# Tuning a nanobody against a Spirochaetales nucleotidyltransferase domain protein

The starting design is a 125-residue nanobody that sits across a helix and a neighbouring strand of its target, a nucleotidyltransferase domain protein from Spirochaetales. All structures and binding outcomes here are computed, not measured.

Target sequence: MNNIDSIRNELDILTKIIAETIPVEQIYLFGSYAYGIPHKDSDLDLYIVLKDETPIREMEAIEAVGLAIYKKQNHAIDLLVHKKSKFLDRSTGITTIERIVSTKGIKIYG

Starting design: DVQLVESGGGLVQPGGSLRLSCAASGRASSGSLMGWFRQAPGKEREFVVAIGGGIIINDAVSLEGRFTISRDNAKNTVYLQINSLRPEDTAVYYCASNVSTRLRVLPGGIEFDYWGQGTLVTVSS

Predicted complex (target, then binder):
């Protein structure tokens, strides 16, 4: 059993909720469950890529998702959100989290 | 650079009502992710209600809809209306806020970075 198989059902539930809550382009799993060695206290690290054309502010989006997934998860969930153009621009940086997410993350939606 | 000041606590009879206030300043506004928590003597702090991103959530099953959050953006203040008060509602009530595009959601609640000092609510038995 690989790391992601152990949390697949939880990821499916969370992905559905997130996509129903905000205008999502893509969702990535990153961190220990994607390319590390997770332990029982490890976060599920999710990067949410918003559609650029949405009028929703990034702060509003993360707040809405945080509230919508509350008590629907089994793990601590670490959420990040940025619009697609910002995600793509920062993915070209050498030391950005977006570079790591785009190169080592697992796309779970989009 | 975020300050949260709670007020409105006090002694209340069972069945009564109380409105708590949380005045926000600094980088936080009443439009930010805001939440109310409470901590009874000898117990862990527990989530009550939060508002953010156009959504309100609470622990409706255990609270039976008795707790309502609202905001007044002109006064940069968030309120907690507590109705049908019971002795088990006795606790210090805390206002909390987060102002980031990163948020950590725990099985036991949402992780907030900023907290007020709390206001005591006592419901006489």
């Amino acid at each position: 059993m690989n790391n992601i198989d152990s949390i697949r059902n939880e990821l499916d539930i969370l992905t559905k909720i997130i996509a129903e809550t905000i205008p999502v382009e893509q969702i990535y799993l990153f961190g220990s469950y994607a390319y590390g060695i997770p332990h029982k206290d490890s976060d599920l690290d999710l990067y949410i890529v918003l559609k650029d054309e949405t009028p929703i502010r990034e702060m509003e989006a993360i707040e809405a998702v945080g509230l919508a997934i509350y008590k629907k998860q089994n793990h601590a969930i670490d959420l990040l959100v940025h619009k697609k153009s910002k995600f793509l621009d920062r993915s070209t940086g050498i030391t950005t989290i977006e570079r790591i997410v785009s190169t080592k993350g697992i796309k779970i939606y989009g | 650079d975020v300050q949260l000041v709670e007020s409105g606590g006090g002694l209340v009879q069972p069945g009564g009502s109380l409105r708590l206030s949380c005045a926000a300043s600094g980088r936080a506004s009443s439009g930010s992710l805001m939440g109310w928590f409470r901590q009874a003597p000898g117990k862990e702090r527990e989530f009550v209600v939060a508002i953010g991103g156009g959504i309100i959530i609470n622990d409706a099953v255990s609270l039976e809809g008795r707790f309502t959050i609202s905001r007044d953006n002109a006064k940069n203040t968030v309120y907690l209306q507590i109705n049908s008060l019971r002795p088990e509602d006795t606790a210090v009530y805390y206002c909390a806020s987060n102002v980031s595009t990163r948020l950590r959601v725990l099985p036991g609640g949402i992780e907030f970075d900023y907290w007020g000092q709390g206001t005591l609510v006592t419901v006489s038995s």

Residues are numbered sequentially along each chain, not by an antibody scheme. The binder's CDR3 loop runs beside the target strand, where its Thr101, Leu103 and Val105 pair backbone to backbone with target Val81, Leu79 and Ile77. Binder Arg102 and Arg104 form salt bridges with target Asp78 and Asp43. Along the helix and just beyond it, binder Leu33, Phe47, Ile55 and Ile57 together cover target Glu63, Leu67 and Tyr70.

Each mutant is compared with the parent sequence, meaning the best design so far.

## 1. G108K

Q: What verdict would you give G108K for binding the target?

A: Neutral; predicted binding is about flat. Binder Gly108, in CDR3, only grazes target Tyr70, and lysine does the same. The long, charged side chain finds no new partner, and the change is not kept.

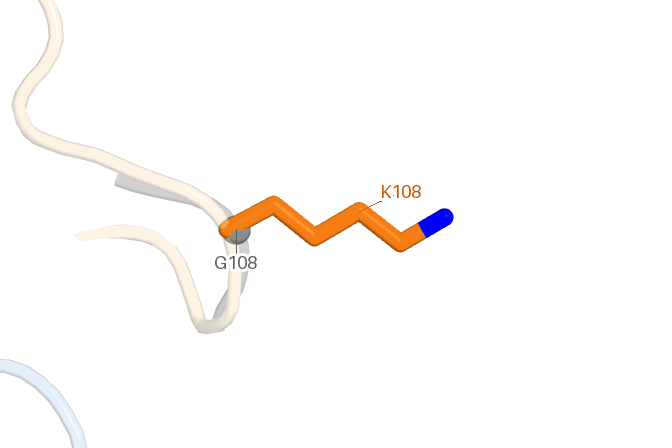
G108K, with no target residue near enough to draw; close-ups show the old side chain in gray, the new one in orange and target residues in blue. Only one of the repeated predictions is pictured each time, with dashes for its possible hydrogen bonds; the text goes by what most predictions agree on, which may be fewer bonds.

## 2. L33F

Q: Is L33F worth synthesizing if my goal is tighter binding?

A: No, it is predicted to bind far worse. In CDR1, binder Leu33 rests against target Glu63 and Leu67 and makes a backbone hydrogen bond to Glu63. The mutant cannot be placed reliably on the target. Phenylalanine is also hydrophobic, so the trouble may be its larger, rigid ring.

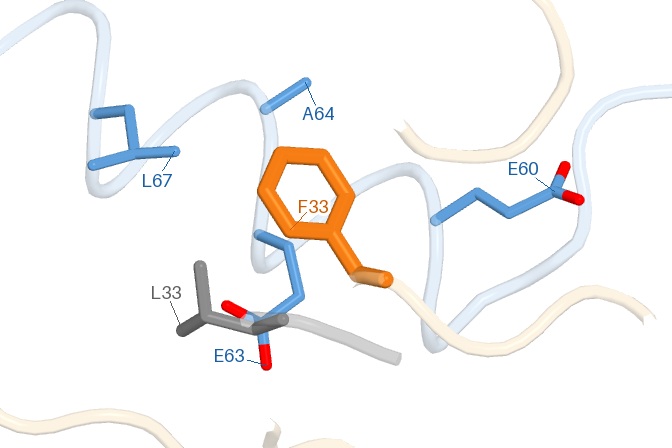
L33F with target Glu60, Glu63, Ala64 and Leu67.

## 3. I110R

Q: As we decide what to keep, should I110R bind worse than the parent sequence, or not?

A: Yes, it is expected to bind much worse. Binder Ile110, in CDR3, lightly touches target Gly66 and Leu67, and with arginine no dependable complex emerges. A bulky, charged group probably suits this nonpolar patch poorly, though isoleucine might also support the loop's shape.

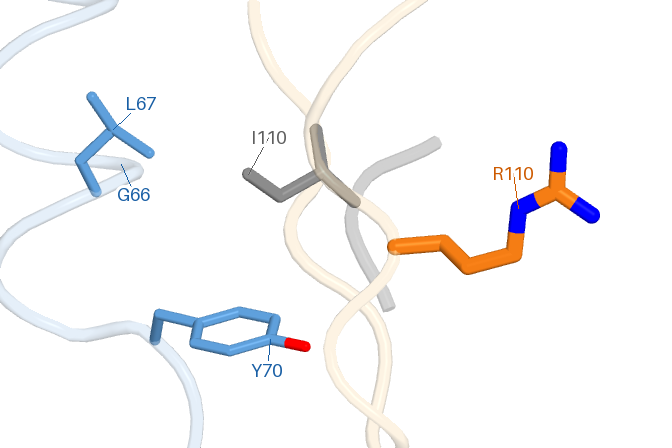
I110R beside target Gly66, Leu67 and Tyr70.

## 4. G52D

Q: How would you summarise the binding consequence of G52D?

A: Greatly reduced binding is predicted. Binder Gly52, in CDR2, just reaches target Leu67, while the mutant's position on the target is uncertain. Aspartate may crowd this spot, and it would bring negative charge toward an already acidic helix.

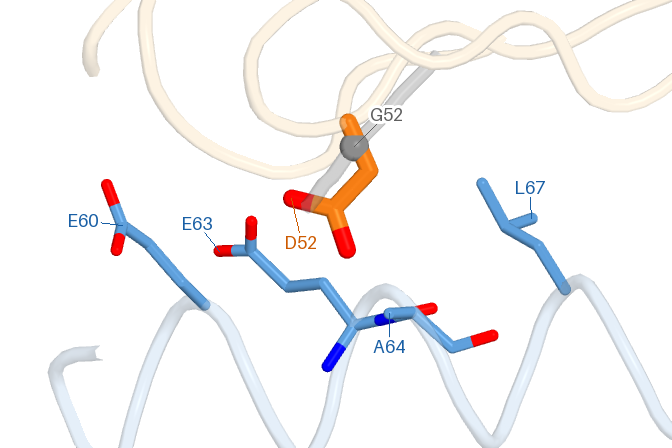
G52D laid onto the parent's pose, with target Glu60, Glu63, Ala64 and Leu67.

## 5. N98D/R104E

Q: Does binding get worse or better with N98D/R104E?

A: Far worse, by prediction. In CDR3, binder Asn98 skims target Glu63, and binder Arg104 forms a salt bridge with target Asp43. The mutant yields no trustworthy arrangement. Each change puts an acid near an acid, so repulsion is plausible, but their effects cannot be separated.

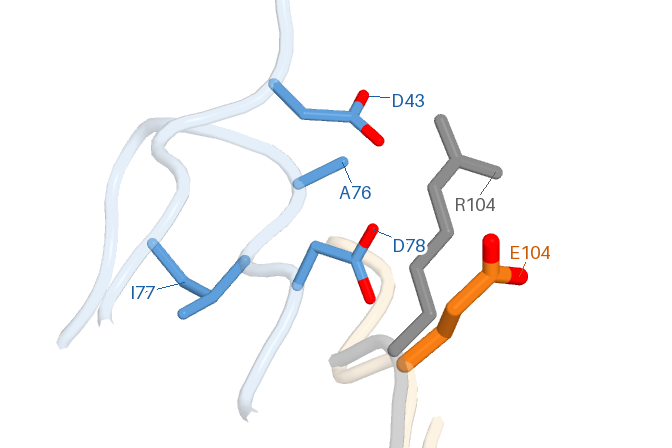
The R104E change with target Asp43, Ala76, Ile77 and Asp78.

## 6. T101F

Q: What is your verdict on T101F?

A: Strongly unfavourable; computed binding drops sharply. Binder Thr101 lies against target Glu58 and Met59 while its backbone pairs with target Val81. With phenylalanine there is no convincing bound structure, perhaps because the ring is too large to let the two backbones meet.

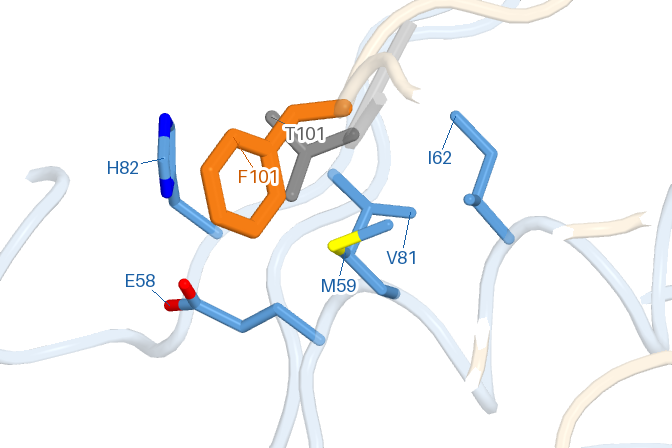
T101F among target Glu58, Met59, Ile62, Val81 and His82.

## 7. G52L

Q: Would G52L be worth making for tighter binding?

A: No, expect much weaker binding. Leucine replaces binder Gly52 at its slight contact with target Leu67, and the complex again becomes uncertain. Since both an acidic and a hydrophobic side chain fare badly, the position probably needs glycine's small size or backbone freedom.

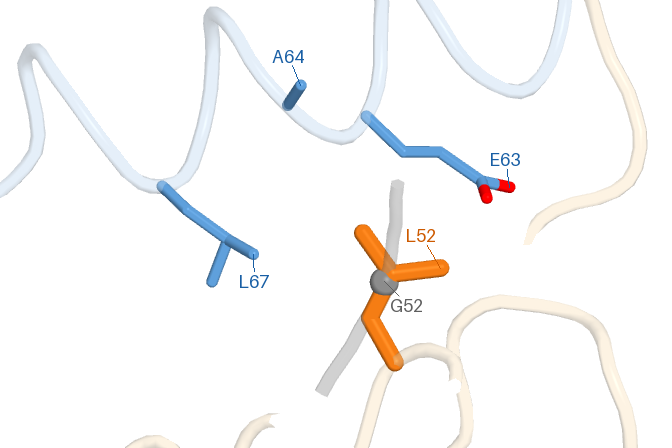
G52L near target Glu63, Ala64 and Leu67.

## 8. V105D

Q: Should V105D bind worse than the parent sequence, or not?

A: Yes, far worse in the prediction. Binder Val105 nestles against target Gly66, Ile69 and Tyr70 and pairs with the backbone of target Ile77. The mutant has no reliable placement. Burying aspartate here would likely strip water from its charge with little compensation.

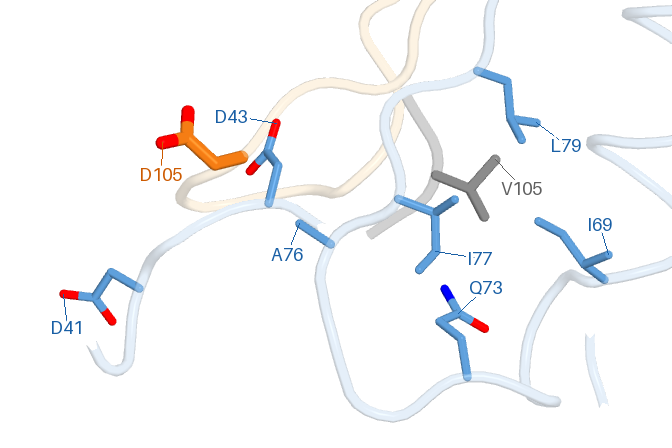
V105D laid onto the parent's pose, with target residues including Asp43, Ile69, Ile77 and Leu79.

## 9. D59E/L103A

Q: In brief, what does D59E/L103A do to binding?

A: It sharply reduces predicted binding. Binder Asp59, in CDR2, forms a salt bridge with target Lys71, and binder Leu103 presses on target Ile62. How the mutant sits is unresolved. Glutamate keeps the charge but lengthens the reach, while alanine removes most of a hydrophobic side chain; either could be responsible.

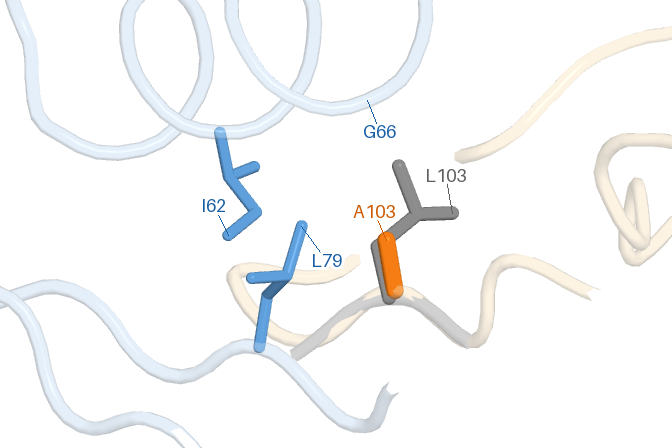
The L103A change with target Ile62, Gly66 and Leu79.

## 10. S32K/S100Y

Q: Can you tell me whether binding gets worse or better with S32K/S100Y?

A: Much worse, as modelled. Binder Ser32, in CDR1, brushes target Glu63, and binder Ser100, in CDR3, brushes target Met59 and Ile62. Lysine might seem a natural partner for Glu63, yet no credible complex results. One or both replacements may be too bulky.

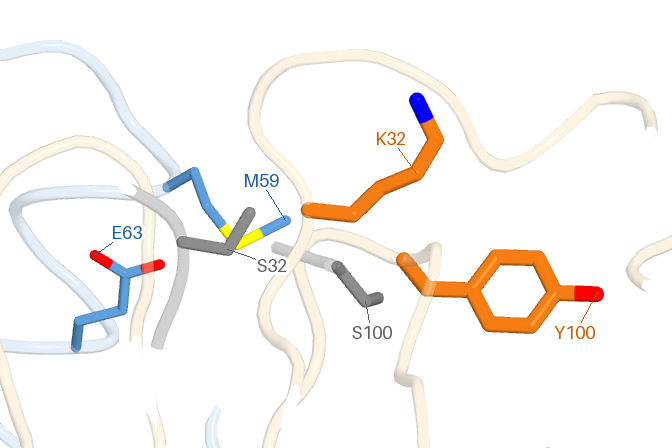
S32K/S100Y with target Met59 and Glu63.

## 11. G109Q

Q: What verdict does G109Q earn?

A: Unfavourable; predicted binding goes down. Binder position 109, in CDR3, has only a glancing contact with target Tyr70, whether it holds glycine or glutamine. Elsewhere, binder Thr101 gains packing against target His82, and binder Ile110 against target Tyr70. These contacts do not explain the decline.

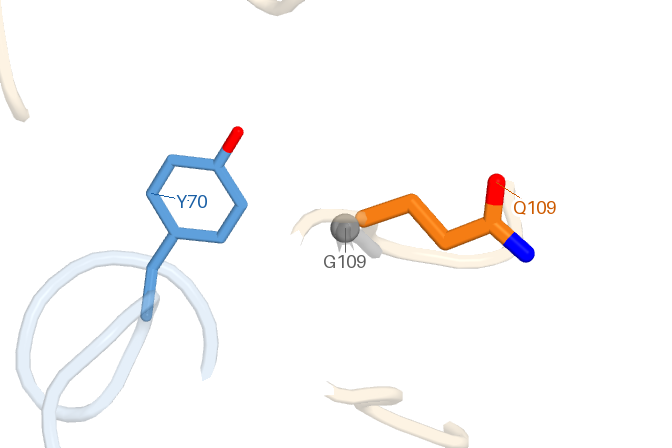
G109Q beside target Tyr70.

## 12. L103K

Q: If I want tighter binding, is L103K worth synthesizing?

A: No, its computed binding is far weaker. Binder Leu103 covers target Ile62 and pairs with the backbone of target Leu79, whereas the lysine mutant cannot be positioned with confidence. This single change suggests that the space between helix and strand disfavours a charged side chain. The starting design remains the parent sequence.

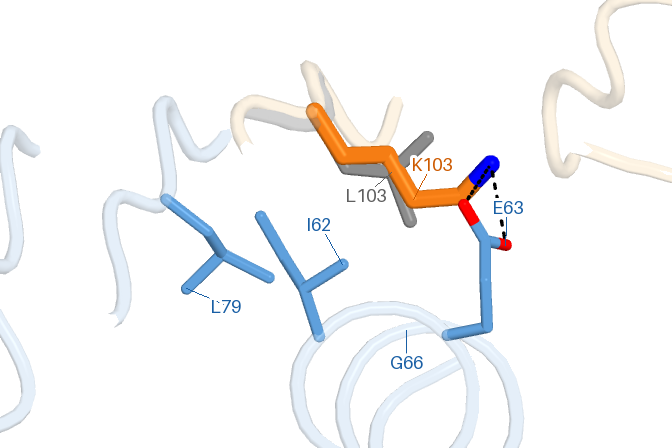
L103K among target Ile62, Glu63, Gly66 and Leu79.

## 13. N98H

Q: As we decide what to keep, should N98H bind worse than the parent sequence, or not?

A: No, it is predicted to bind better. Binder Asn98 scarcely reaches target Glu63, but histidine both hydrogen-bonds to it and lies against it. The ring probably brings a hydrogen-bond donor within range of the carboxylate while adding contact surface. N98H is carried forward into the parent sequence.

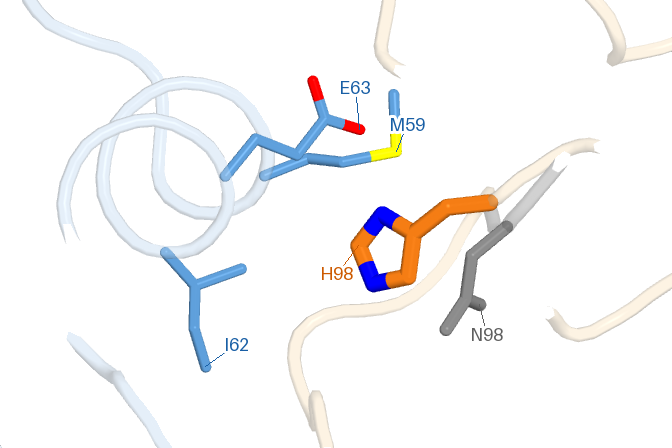
N98H with target Met59, Ile62 and Glu63.

## 14. G109T

Q: How would you summarise the binding consequence of G109T?

A: Enhanced binding is predicted. Like the glycine before it, binder Thr109 only grazes target Tyr70. Its neighbour Gly108, however, gains a backbone hydrogen bond to that tyrosine, while binder Leu106 loses its packing against target Ala76. Threonine may shape the loop in a way that glutamine does not. G109T joins N98H in the parent sequence.

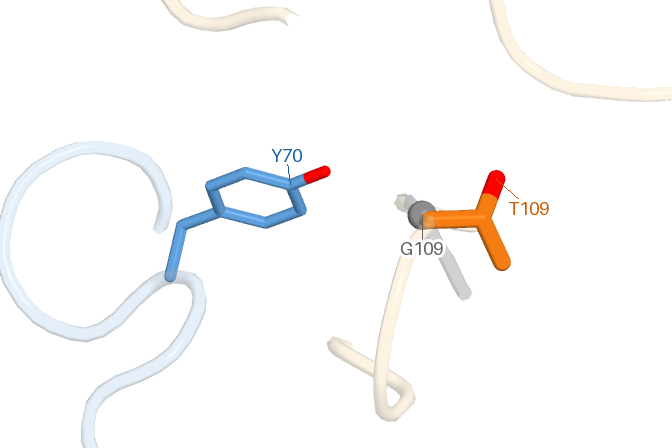
G109T beside target Tyr70.

## 15. T101I

Q: Does T101I make binding worse or better?

A: Worse, by prediction. In the current parent, binder Thr101 contacts target Glu58 and His82 and pairs with the backbone of target Val81. Isoleucine contacts target Glu58 and Met59, but the His82 contact and backbone bond disappear.

New packing appears between binder Ile55 and target Ala64, binder Arg102 and target Asp78, and binder Pro107 and target His75. The lost strand pairing seems to matter more, which fits the idea from T101F that larger side chains disturb it. Thr101 stays.

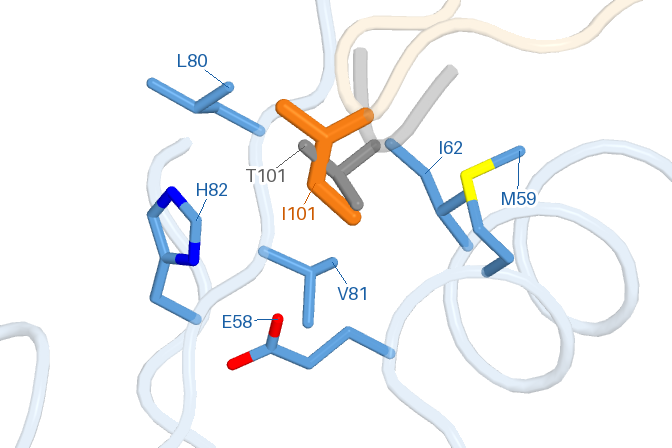
T101I with target Glu58, Met59, Ile62, Leu80, Val81 and His82.

## 16. T109V

Q: What verdict would you give T109V?

A: Very unfavourable; modelled binding falls steeply. Either residue at binder position 109 hardly meets target Tyr70. Binder Leu106 and Pro107 gain packing against target Ala76 and His75 respectively, while binder Val105 loses it against target Gly66. Valine has nearly threonine's shape, so the hydroxyl may help set the loop's conformation, although no contact shows this directly. Thr109 stays.

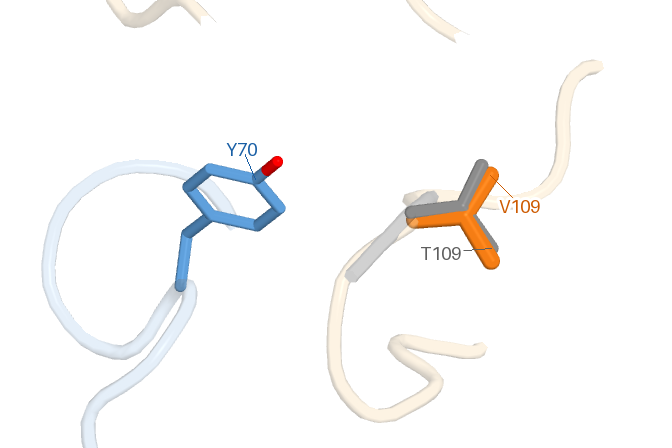
T109V beside target Tyr70.

## 17. S32N/V99G

Q: Is S32N/V99G worth synthesizing for tighter binding?

A: Yes, it is expected to bind better. Where binder Ser32 merely brushes target Glu63, asparagine makes a backbone hydrogen bond with it. Binder position 99, in CDR3, remains in marginal contact with target Met59. The new bond may help, and glycine may relax the loop, but neither change can take the credit alone. Both enter the parent sequence.

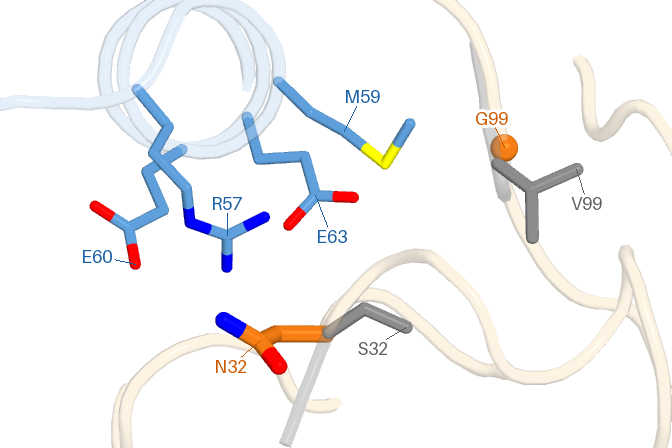
S32N/V99G with target Arg57, Met59, Glu60 and Glu63.

## 18. S100R/L103W

Q: Should S100R/L103W bind worse than the parent sequence, or not?

A: Yes, it is predicted to bind far worse. Binder Arg100, like serine, only skims target Met59 and Ile62. Binder Trp103 keeps leucine's contacts with target Ile62 and Leu79 and spreads onto target Glu63 and Gly66, and binder Pro107 gains packing against target His75.

Meanwhile, binder Val105 loses its packing against target Gly66 and Tyr70, as does binder Thr101 against target His82. The large indole may displace its neighbours, though arginine could contribute too. Neither change is kept.

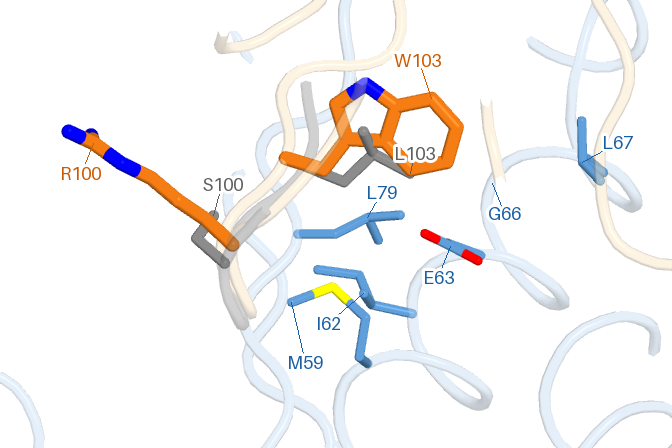
S100R/L103W with target Met59, Ile62, Glu63, Gly66, Leu67 and Leu79.

## 19. G99V/T109G

Q: In brief, what does G99V/T109G do to binding?

A: It reduces predicted binding. Binder positions 99 and 109 return to their starting residues, keeping their faint contacts with target Met59 and Tyr70 respectively. Binder Gly108 loses its backbone hydrogen bond to target Tyr70. That mirrors G109T and suggests Thr109 supports the bond, though Val99 may share in the decline. The parent sequence stands.

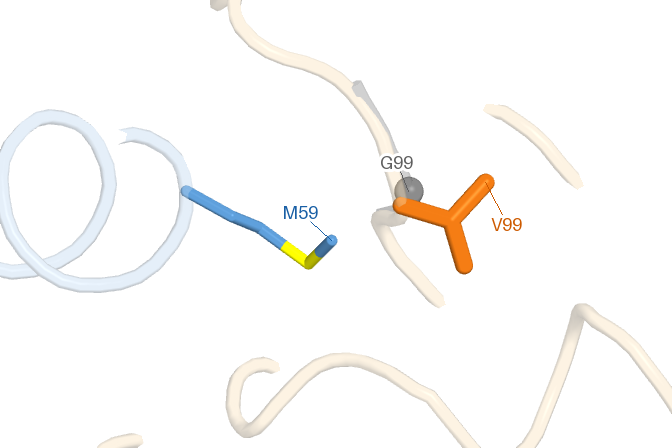
The G99V change beside target Met59.

## The resulting design

The best design is mutant 17, which carries S32N/N98H/V99G/G109T. It is predicted to bind far better than the starting design, and its interface is modelled with confidence.

Final sequence: DVQLVESGGGLVQPGGSLRLSCAASGRASSGNLMGWFRQAPGKEREFVVAIGGGIIINDAVSLEGRFTISRDNAKNTVYLQINSLRPEDTAVYYCASHGSTRLRVLPGTIEFDYWGQGTLVTVSS

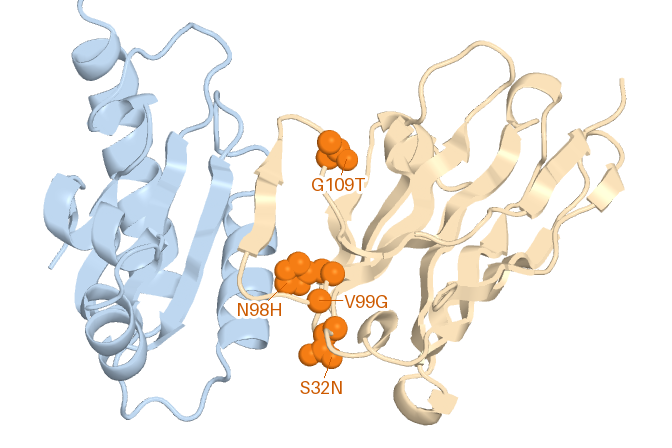
The whole final complex, with the target in pale blue, the binder in pale orange and the side chains changed by S32N/N98H/V99G/G109T as orange spheres.

## What this target wants from a binder

The predictions favour a CDR3 that pairs with the target strand at Ile77, Leu79 and Val81. On the binder, they prefer a small threonine at 101 and moderately sized hydrophobic residues, Leu103 and Val105, facing the helix. Between these, binder Arg102 and Arg104 supply positive partners for target Asp78 and Asp43.

Around target Glu63, the favoured design offers hydrogen bonds: one from binder His98, and backbone bonds involving binder Asn32 and Leu33. Target Leu67 and Tyr70 take hydrophobic cover from binder Leu33, Phe47, Ile55 and Ile57. Lightly contacting binder positions matter as well: glycine is preferred at 52, and threonine at 109, where it accompanies the bond from Gly108 to target Tyr70. Binder Gly99 belongs to the best design, but its own contribution is unresolved.

The predictions disfavour extra bulk at binder positions 33, 52 and 101, the charged residues tried at 103, 105 and 110, and glutamine or valine at 109. Paired changes also caution, less directly, against acids facing target Glu63 and Asp43 and against shrinking or enlarging binder Leu103. Added packing appears to be a poor trade when it costs strand pairing or loosens the fit of binder Val105 against the helix.